# Reading a Binding Site: Substitutions Against the Ribonuclease VapC

How does a small protein hold a surface that is greasy in the middle and charged around the edge? The target is the ribonuclease VapC, the toxin half of a bacterial toxin-antitoxin pair. Its site offers apolar side chains (Met37, Val39, Leu40, Ile44, Phe67, Met70) beside charged ones (Glu55, Arg59, Arg63, Asp72, Lys94). A binder must bury the first group without leaving the second unanswered.

Nothing here was measured: the structures are computer predictions, and each binding outcome is judged from how the predicted interface rates.

Target sequence: MIADTDFLIDLMKRDTGARQKLRELEAEGIPVKIPAMAVLELYIGVGAEMSDDEEREVREILRPHPFVPMSDEISRIAGRRIGEGDTSKLKKNKGDAAIGATGEVEGEAVLTRNVDDFEAFGFDVETY

The binder is a minibinder that meets the target with two helices, helix 1 and helix 2. The starting design is the first working design, and each trial is compared with the working design of the moment.

Starting binder sequence: SSAEAKQEESFLRSAMKALAISGEPLTEKEKKALQAMFDDFKPYFEDPELLKEFKEFKEKYFNS

Backbone model:
């Protein structure tokens, strides 16, 4: 599974649905992988006035999960999906494009509550 | 540790590559986030080329 940024934020907030989904995936032996764009987006959402405790919390949420580095292949897939987007919203959503492209390269669905956004790019999704 | 250094270096390199995918100018939020990542991870860096890579990225993408 590839984590959407909002899934990571929901874990940090102790969201019941996110926590239950993580326990289910762990029980099935399915790793939740962190895409490179999600790390950056956590810093966008927290970073402008991030305290030392918030910085530690971001590192603690990332630590248990495998990281998927940004590759040339992920970049090409994301760029193509942005360029092929049918709406101005899709053409501006490089975050979801990069996260979904990570899922395509890894052969795994994106774990998200924004199902329509990822499906609009043509990516496989799983909700929580 | 060396394993932690490689992970933190990979986070920053990956963030720079991800920001470059569209060729669009970076937003102020994106610039601030990347700088915050650099500042948070810098104490762990072992590869001297990464500082040069980051400076070059900023020259190319922060001033457009």
């Amino acid at each position: 599974m590839i984590a959407d940024t909002d899934f990571l934020i929901d874990l940090m907030k102790r969201d019941t649905g996110a926590r239950q989904k993580l326990r289910e995936l762990e029980a099935e032996g399915i790793p939740v992988k962190i895409p490179a764009m999600a790390v950056l987006e956590l810093y966008i959402g927290v970073g402008a006035e991030m305290s030392d405790d918030e910085e530690r919390e971001v590192r603690e949420i990332l630590r248990p999960h495998p990281f998927v580095p940004m590759s040339d292949e992920i970049s090409r897939i994301a760029g193509r999906r942005i360029g092929e987007g049918d709406t101005s919203k899709l053409k501006k959503n490089k975050g979801d494009a990069a996260i979904g492209a990570t899922g395509e390269v890894e052969g795994e669905a994106v774990l998200t509550r924004n199902v329509d956004d990822f499906e609009a790019f043509g990516f496989d999704v799983e909700t929580y | 540790s060396s394993a932690e250094a490689k992970q933190e270096e990979s986070f920053l390199r990956s963030a720079m590559k991800a920001l470059a995918i569209s060729g669009e100018p970076l937003t102020e939020k994106e610039k601030k986030a990347l700088q915050a990542m650099f500042d948070d991870f810098k104490p762990y860096f072992e590869d001297p080329e990464l500082l040069k890579e980051f400076k070059e990225f900023k020259e190319k993408y922060f001033n457009s």

## Trial 1: Ile21 to Phe

Binder Ile21, on helix 1, packs on the target's Ser75 and Lys94. The substitution swaps a branched apolar side chain for a larger aromatic one. Characterise the predicted binding outcome of Ile21 to Phe.

Improved binding is predicted, and Phe21 joins the working design. It now packs on target Met37, Met70, Ser75, Ala78, Ile82, Lys94 and Ala98. The likely reason is size: the broader apolar surface reaches a largely apolar pocket that Ile21 left mostly untouched.

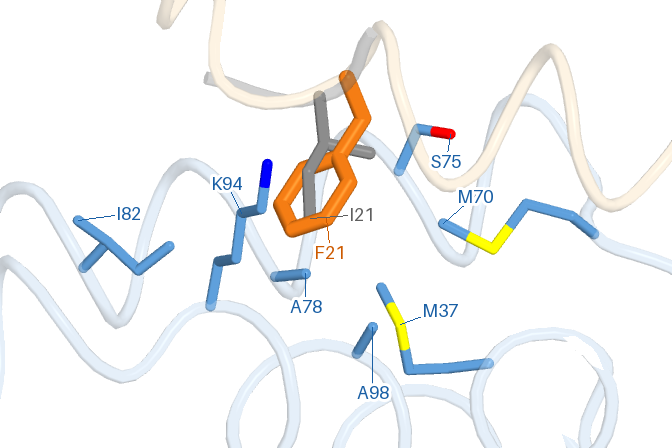
Ile21 to Phe in close-up, with the old side chain gray, the new one orange and target residues Met37, Met70, Ser75, Ala78, Ile82, Lys94 and Ala98 blue. In every panel, a dashed line is a polar contact in that particular model; some don't hold up in repeat predictions, and the text doesn't count them.

## Trial 2: Gln7 to Arg, Phe41 to Glu, Tyr44 to Phe

On helix 1, binder Gln7 only grazes target Phe67. On helix 2, Phe41 packs on target Tyr43, and Tyr44 lightly meets target Arg59. Is it correct to say that the variant carrying all three substitutions is predicted to outperform the working design?

Incorrect; it is predicted to underperform, and the working design stays as it was. Arg7 does hydrogen-bond to the backbone of target Leu62 and His65, and Phe44 still lies near Arg59. But Glu41 has no steady target contact, and neighbouring Asp40 loses its hydrogen bond to Tyr43 and its salt bridge with Arg59. Giving up the aromatic contact at 41 may be the cost, though the trial cannot separate the three.

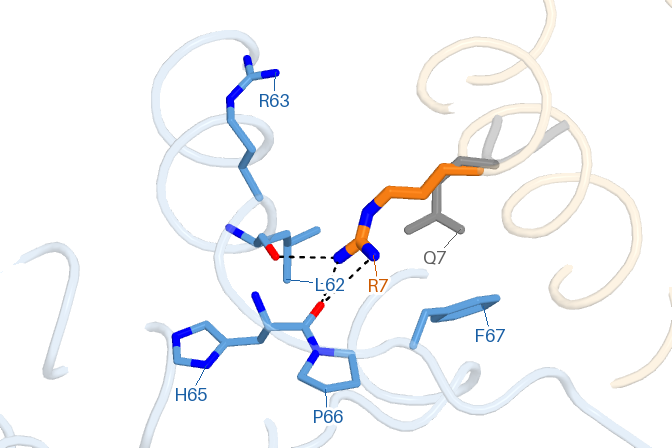
Gln7 to Arg, shown with target residues Leu62, Arg63, His65, Pro66 and Phe67.

## Trial 3: Phe11 to Ile

Binder Phe11, on helix 1, packs on target Leu62 and Phe67. Ile is apolar too, but smaller and not aromatic. Does Phe11 to Ile disrupt the binder's predicted association with the target?

No, association is predicted to be about the same, and Phe11 stays. Ile11 keeps Phe67 and loses Leu62. On helix 2, Asp40's salt bridge with Arg59 and Phe41's packing on Tyr43 also disappear. An apolar side chain of either size apparently serves against Phe67.

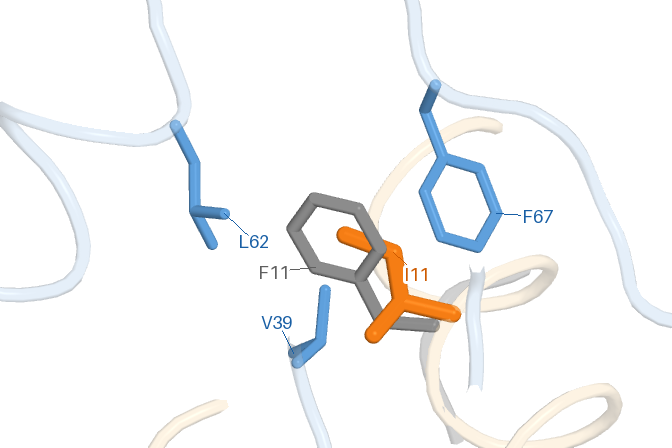
Phe11 to Ile, shown with target residues Val39, Leu62 and Phe67.

## Trial 4: Ala15 to Asp, Lys17 to Ala

Both positions are on helix 1. Binder Ala15 lies lightly against target Leu40, while Lys17 packs on target Met70 and forms a salt bridge with Asp72. Characterise the predicted binding outcome of making both substitutions.

Severely impaired binding is predicted, so neither is kept. The variant cannot be placed on the target with any confidence, which leaves no new contacts to interpret. The pair puts a charge beside apolar Leu40 and removes the partner of Asp72. Either could plausibly hurt, and nothing here tells them apart.

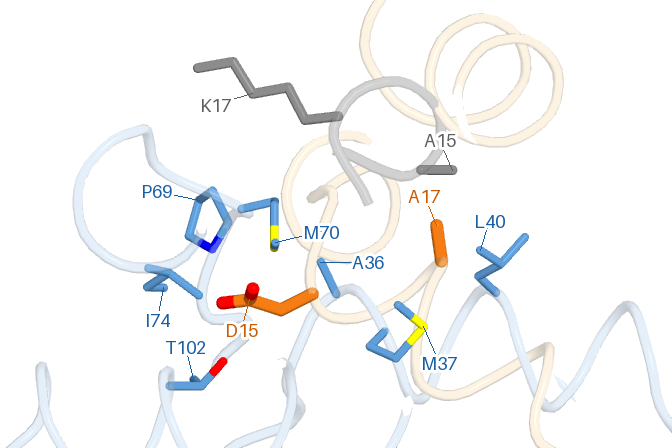
Lys17 to Ala and Ala15 to Asp, with the variant laid onto the earlier design's pose, beside target residues Ala36, Met37, Leu40, Pro69, Met70, Ile74 and Thr102.

## Trial 5: Glu8 to Tyr, Tyr44 to Glu

Binder Glu8 on helix 1 and Tyr44 on helix 2 both make only light contact with target Arg59. The two substitutions put an aromatic ring at 8 and a negative charge at 44. Is it correct to say that this variant is predicted to outperform the working design?

Incorrect; predicted performance is on par, and the working design is unchanged. Tyr8 packs on Arg59, while Glu44 finds no steady contact. Neither original side chain was doing much, so there was probably little to lose.

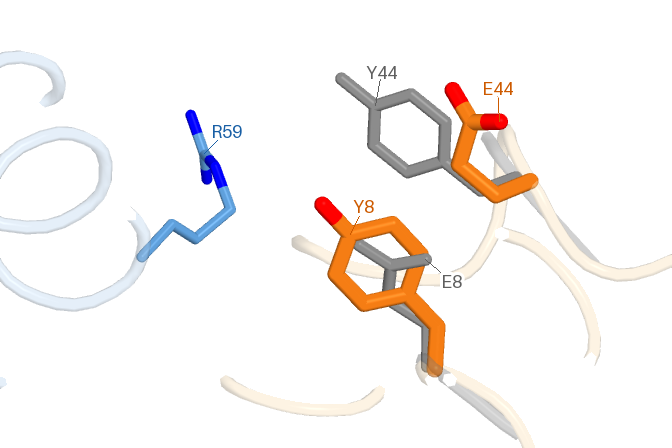
Glu8 to Tyr and Tyr44 to Glu, shown with target residue Arg59.

## Trial 6: Ala33 to Leu, Ala36 to Asp, Phe41 to Tyr

All three lie on helix 2. Binder Ala33 packs on target Tyr43 and Ile44, Ala36 lightly meets Tyr43 and Gly47, and Phe41 packs on Tyr43. Do these substitutions together disrupt the predicted association?

Yes, association is predicted to be strongly disrupted, and the working design stands. Leu33 keeps Tyr43 but loses Ile44, Asp36 has no steady contact, and Tyr41 hydrogen-bonds to Arg59. Elsewhere, binder Phe11, Ser14 and Met37 each lose a packing contact. Added bulk at 33 or charge at 36 may be to blame; the combination hides which.

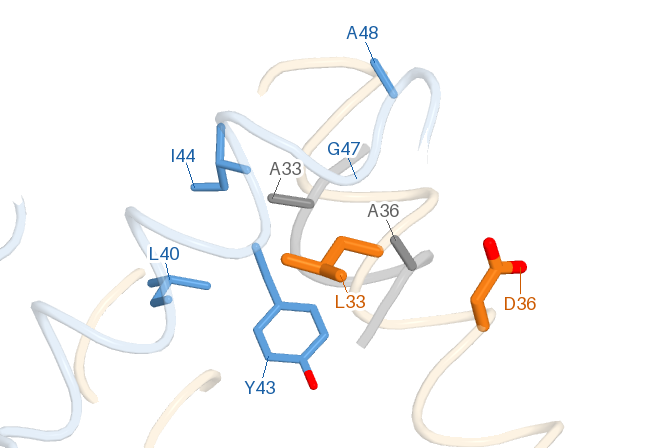
Ala33 to Leu and Ala36 to Asp, shown with target residues Leu40, Tyr43, Ile44, Gly47 and Ala48.

## Trial 7: Ala15 to Gln

Here binder Ala15, lightly touching target Leu40 from helix 1, becomes a longer, polar but uncharged residue. Characterise the predicted binding outcome of Ala15 to Gln.

Severely impaired binding is predicted, and Ala15 stays. Yet Gln15 gains contacts: hydrogen bonds to the backbone of target Ala36 and Leu40, and packing on Val39 and Leu40. Ser14 loses its packing on Met70. Perhaps a larger polar side chain crowds a place that suits a small one; counting contacts alone would mislead.

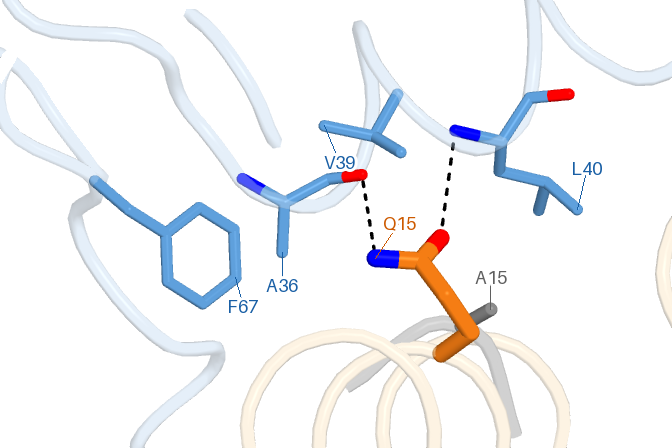
Ala15 to Gln, shown with target residues Ala36, Val39, Leu40 and Phe67.

## Trial 8: Gln7 to Arg, Glu8 to Ala, Phe41 to Tyr

Binder Gln7 grazes target Phe67, Glu8 lightly meets Arg59, and Phe41, on helix 2, packs on Tyr43. Is it correct to say that the variant with all three substitutions is predicted to outperform the working design?

Correct; it is predicted to do better, and all three are carried forward. Arg7 hydrogen-bonds to the backbone of target Leu62 and His65. Tyr41 packs on both Tyr43 and Arg59, while Ala8 makes no steady contact. The polar reach of Arg7 and the retained aromatic ring at 41 probably help, but the gain belongs to the set.

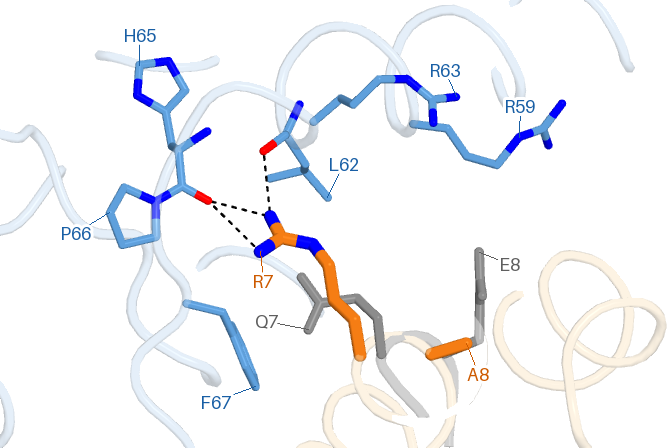
Gln7 to Arg and Glu8 to Ala, shown with target residues Arg59, Leu62, Arg63, His65, Pro66 and Phe67.

## Trial 9: Ala36 to Met

Binder Ala36, on helix 2, sits lightly against target Tyr43. Met is longer, flexible and apolar. Does Ala36 to Met disrupt the predicted association?

No, association is predicted to be essentially unaffected, and Ala36 remains. Met36 packs on target Gly47 and Met50, but this extra apolar contact apparently adds little.

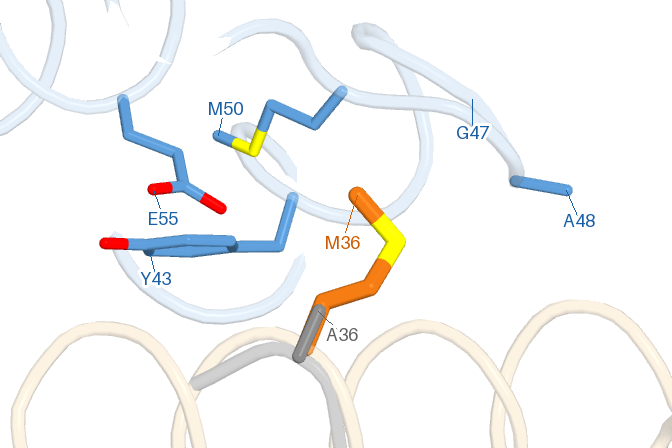
Ala36 to Met, shown with target residues Tyr43, Gly47, Ala48, Met50 and Glu55.

## Trial 10: Glu4 to Asn

Near the start of helix 1, binder Glu4 comes lightly near target Arg63, its opposite in charge. Asn is polar but neutral. Characterise the predicted binding outcome of Glu4 to Asn.

Unchanged binding is predicted, and Glu4 stays. Asn4 has no steady contact, and Asp40 loses its packing on Tyr43. The original charge pairing was probably too loose to matter much.

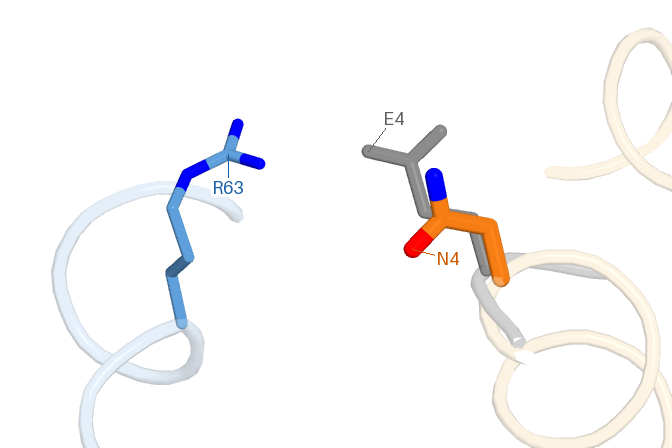
Glu4 to Asn, shown with target residue Arg63.

## Trial 11: Glu30 to Val

Binder Glu30, on helix 2, forms a salt bridge with target Lys94. Val is apolar and cannot. Is it correct to say that the Glu30 to Val variant is predicted to outperform the working design?

Incorrect; it is predicted to underperform, and Glu30 stays. Val30 packs on target Ile44, and the backbone of binder Ser22 hydrogen-bonds to Lys94. Meanwhile Phe21 loses Ile82 and Ala98. The likeliest reason is the lost charge pairing with Lys94.

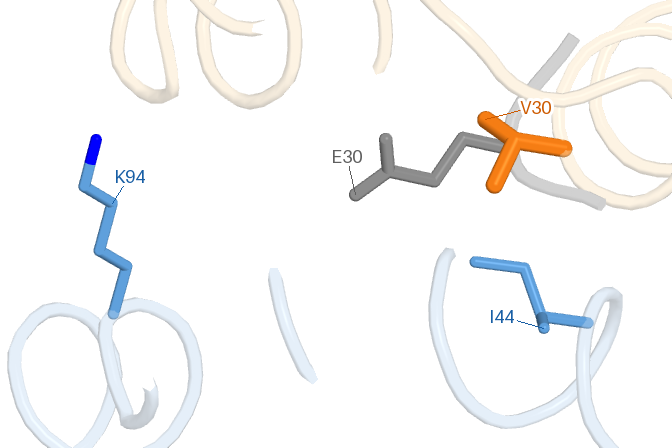
Glu30 to Val, shown with target residues Ile44 and Lys94.

## Trial 12: Ser10 to Asn, Leu19 to His, Ala33 to Leu

On helix 1, binder Ser10 packs on target Phe67 and Leu19 on Leu40. On helix 2, Ala33 packs on Tyr43 and Ile44. Do the three substitutions disrupt the predicted association?

Yes, association is predicted to be strongly disrupted, and none is kept. The prediction gives no trustworthy placement of this variant, so its contacts explain nothing. Replacing apolar Leu19 with polar His, or enlarging Ala33, could each contribute.

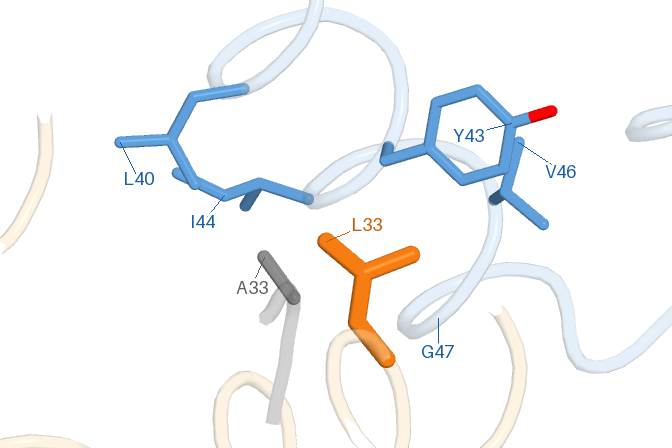
Ala33 to Leu, shown with target residues Leu40, Tyr43, Ile44, Val46 and Gly47.

## Trial 13: Ala33 to Leu

Now the substitution at 33 stands alone. Binder Ala33 packs on target Tyr43 and Ile44. Characterise the predicted binding outcome of Ala33 to Leu.

Severely impaired binding is predicted, and Ala33 stays. Leu33 still packs on Tyr43 and Ile44, binder Ala36 gains target Ala48, and Asp40 loses its packing on Arg59. These small shifts do not account for so large a drop. Crowding by the bulkier side chain is a reasonable inference, no more.

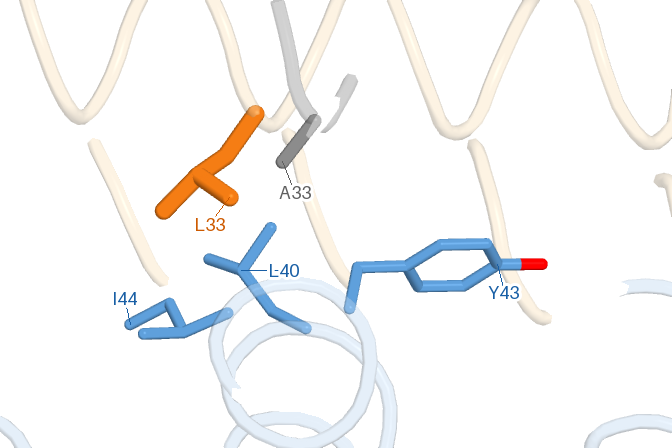
Ala33 to Leu as a single substitution, shown with target residues Leu40, Tyr43 and Ile44.

## Trial 14: Phe11 to Ile, Phe38 to Tyr

Binder Phe11 packs on target Leu62 and Phe67 from helix 1. Phe38, on helix 2, has no steady target contact. Is it correct to say that this double variant is predicted to outperform the working design?

Correct; it is predicted to do better, and both substitutions are carried forward. The contacts do not show why: Ile11 keeps only Phe67, Tyr38 still touches nothing steadily, and Met37 loses target Val39. Phe11 to Ile alone made no clear difference in an earlier working design, but that background was different, so Tyr38 cannot simply take the credit.

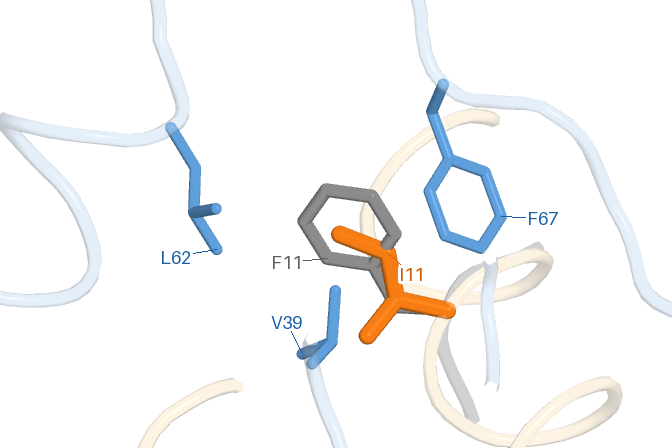
Phe11 to Ile, shown with target residues Val39, Leu62 and Phe67.

## Trial 15: Leu19 to Glu, Phe21 to Tyr

On helix 1, binder Leu19 packs on target Leu40, and Phe21 fills the pocket running from Met37 to Ala98. Does this pair disrupt the predicted association?

No, association is predicted to be about the same, and neither is adopted. Glu19 still packs on Leu40, and its backbone hydrogen-bonds to Lys94. Tyr21 keeps most of the pocket, loses target Met37, and hydrogen-bonds to the backbone of Lys94. New polar contacts may offset what is lost.

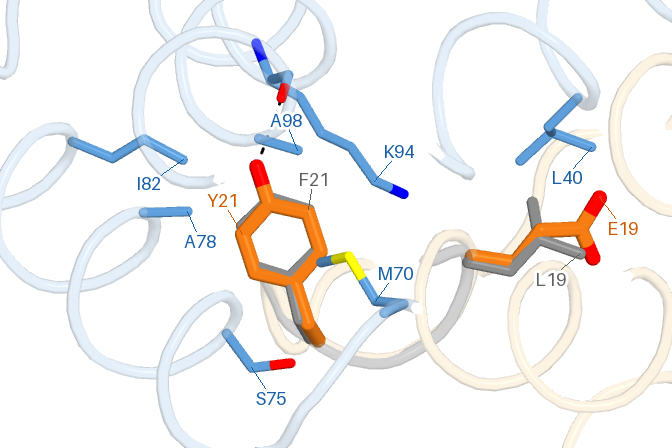
Phe21 to Tyr and Leu19 to Glu, shown with target residues Leu40, Met70, Ser75, Ala78, Ile82, Lys94 and Ala98.

## Trial 16: Glu30 to Phe, Tyr44 to Phe

Both are on helix 2: binder Glu30 pairs with target Lys94, and Tyr44 lightly meets Arg59. Characterise the predicted binding outcome of the pair.

Impaired binding is predicted, and the working design stays. Phe30 packs on target Ile44, and Phe44 is still only lightly in touch with Arg59. The salt bridge to Lys94 is gone, as is Lys17's with Asp72. Losing charge pairing is the likely cost, though the two substitutions were not separated.

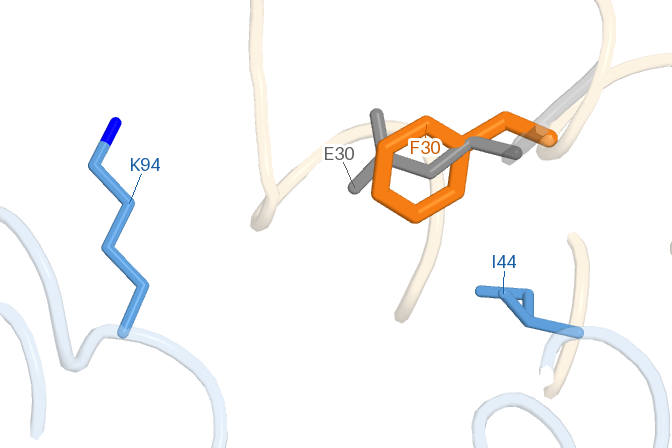
Glu30 to Phe, shown with target residues Ile44 and Lys94.

## Trial 17: Ser14 to Glu, Glu30 to Tyr, Lys32 to Phe

Binder Ser14, on helix 1, packs on target Phe67, Pro69 and Met70 and hydrogen-bonds to the backbone of Met70. On helix 2, Glu30 pairs with Lys94, and Lys32 lightly meets Ala48. Is it correct to say that this variant is predicted to outperform the working design?

Incorrect; it is predicted to fall far behind, and nothing is kept. Glu14 holds its backbone hydrogen bond but loses packing on Met70. Tyr30 packs on Ile44, and Phe32 on Ala48. The salt bridges to Lys94 and Asp72 both vanish, a plausible cause, but the three substitutions cannot be untangled.

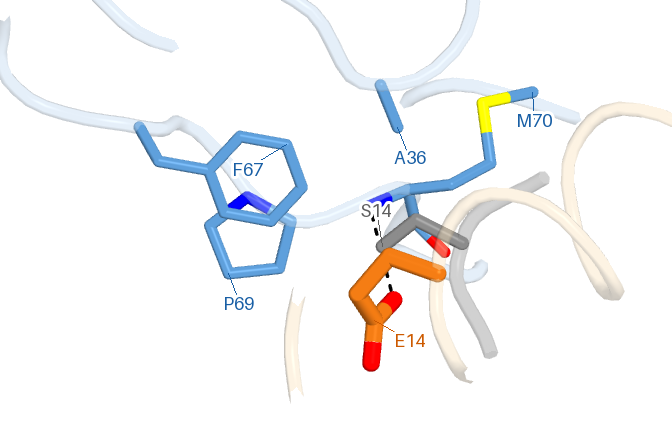
Ser14 to Glu, shown with target residues Ala36, Phe67, Pro69 and Met70.

## Trial 18: Met37 to Leu

Binder Met37, on helix 2, packs on target Leu40 and Tyr43. Leu is also apolar, but shorter and branched. Does Met37 to Leu disrupt the predicted association?

No, association is predicted to be about the same, and Met37 stays. Leu37 keeps Tyr43 and loses Leu40. An apolar side chain of either shape seems adequate.

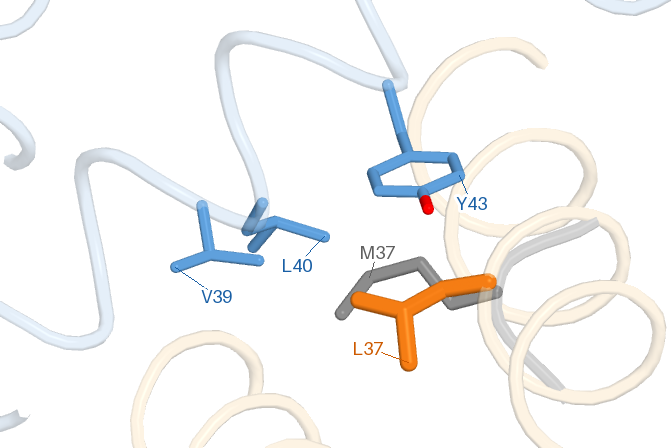
Met37 to Leu, shown with target residues Val39, Leu40 and Tyr43.

## The best design

The overall best is the working design set in Trial 14. It carries Arg7, Ala8, Ile11, Phe21, Tyr38 and Tyr41, and is predicted to bind far better than the starting design.

Final binder sequence: SSAEAKRAESILRSAMKALAFSGEPLTEKEKKALQAMYDDYKPYFEDPELLKEFKEFKEKYFNS

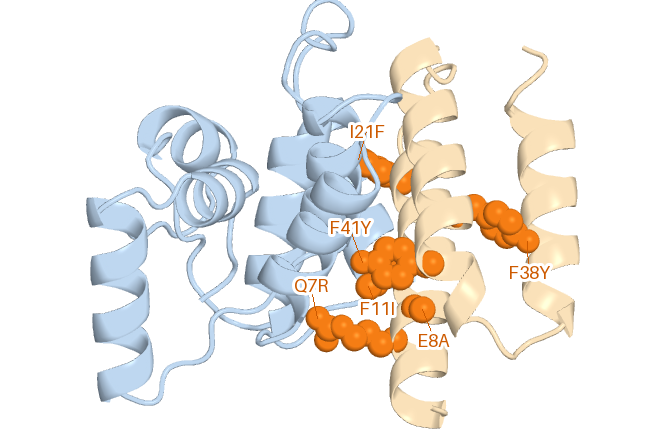
The whole final complex, with the target pale blue, the binder pale orange and the side chains that differ from the start as orange spheres.

## What this target wants from a binder

The predictions favor a large aromatic side chain at binder position 21, filling the pocket around target Met70, Ala78, Ile82 and Ala98. Phe has the clearest support; Tyr, tried only alongside Leu19 to Glu, held level. Position 11 wants an apolar side chain against Phe67, and position 37 one against Tyr43.

Around that core, charge should be answered. Glu30 pairs with Lys94, and every apolar or aromatic replacement there came with a worse prediction, once on its own. Lys17 pairs with Asp72, and Asp40 with Arg59, though neither was tested alone. Arg7 can reach the backbone of Leu62 and His65, and an aromatic side chain at 41 can meet Tyr43; both appear in a favored set, but neither is proven singly.

Small side chains matter where the helices run close to the target. Avoid enlarging Ala33, even to apolar Leu, and avoid larger polar residues at Ala15, even when they gain contacts. Position 36 tolerates Met, while Asp there was seen only in a failing combination. Light contacts at the edge, such as Glu4's, appear to offer little either way.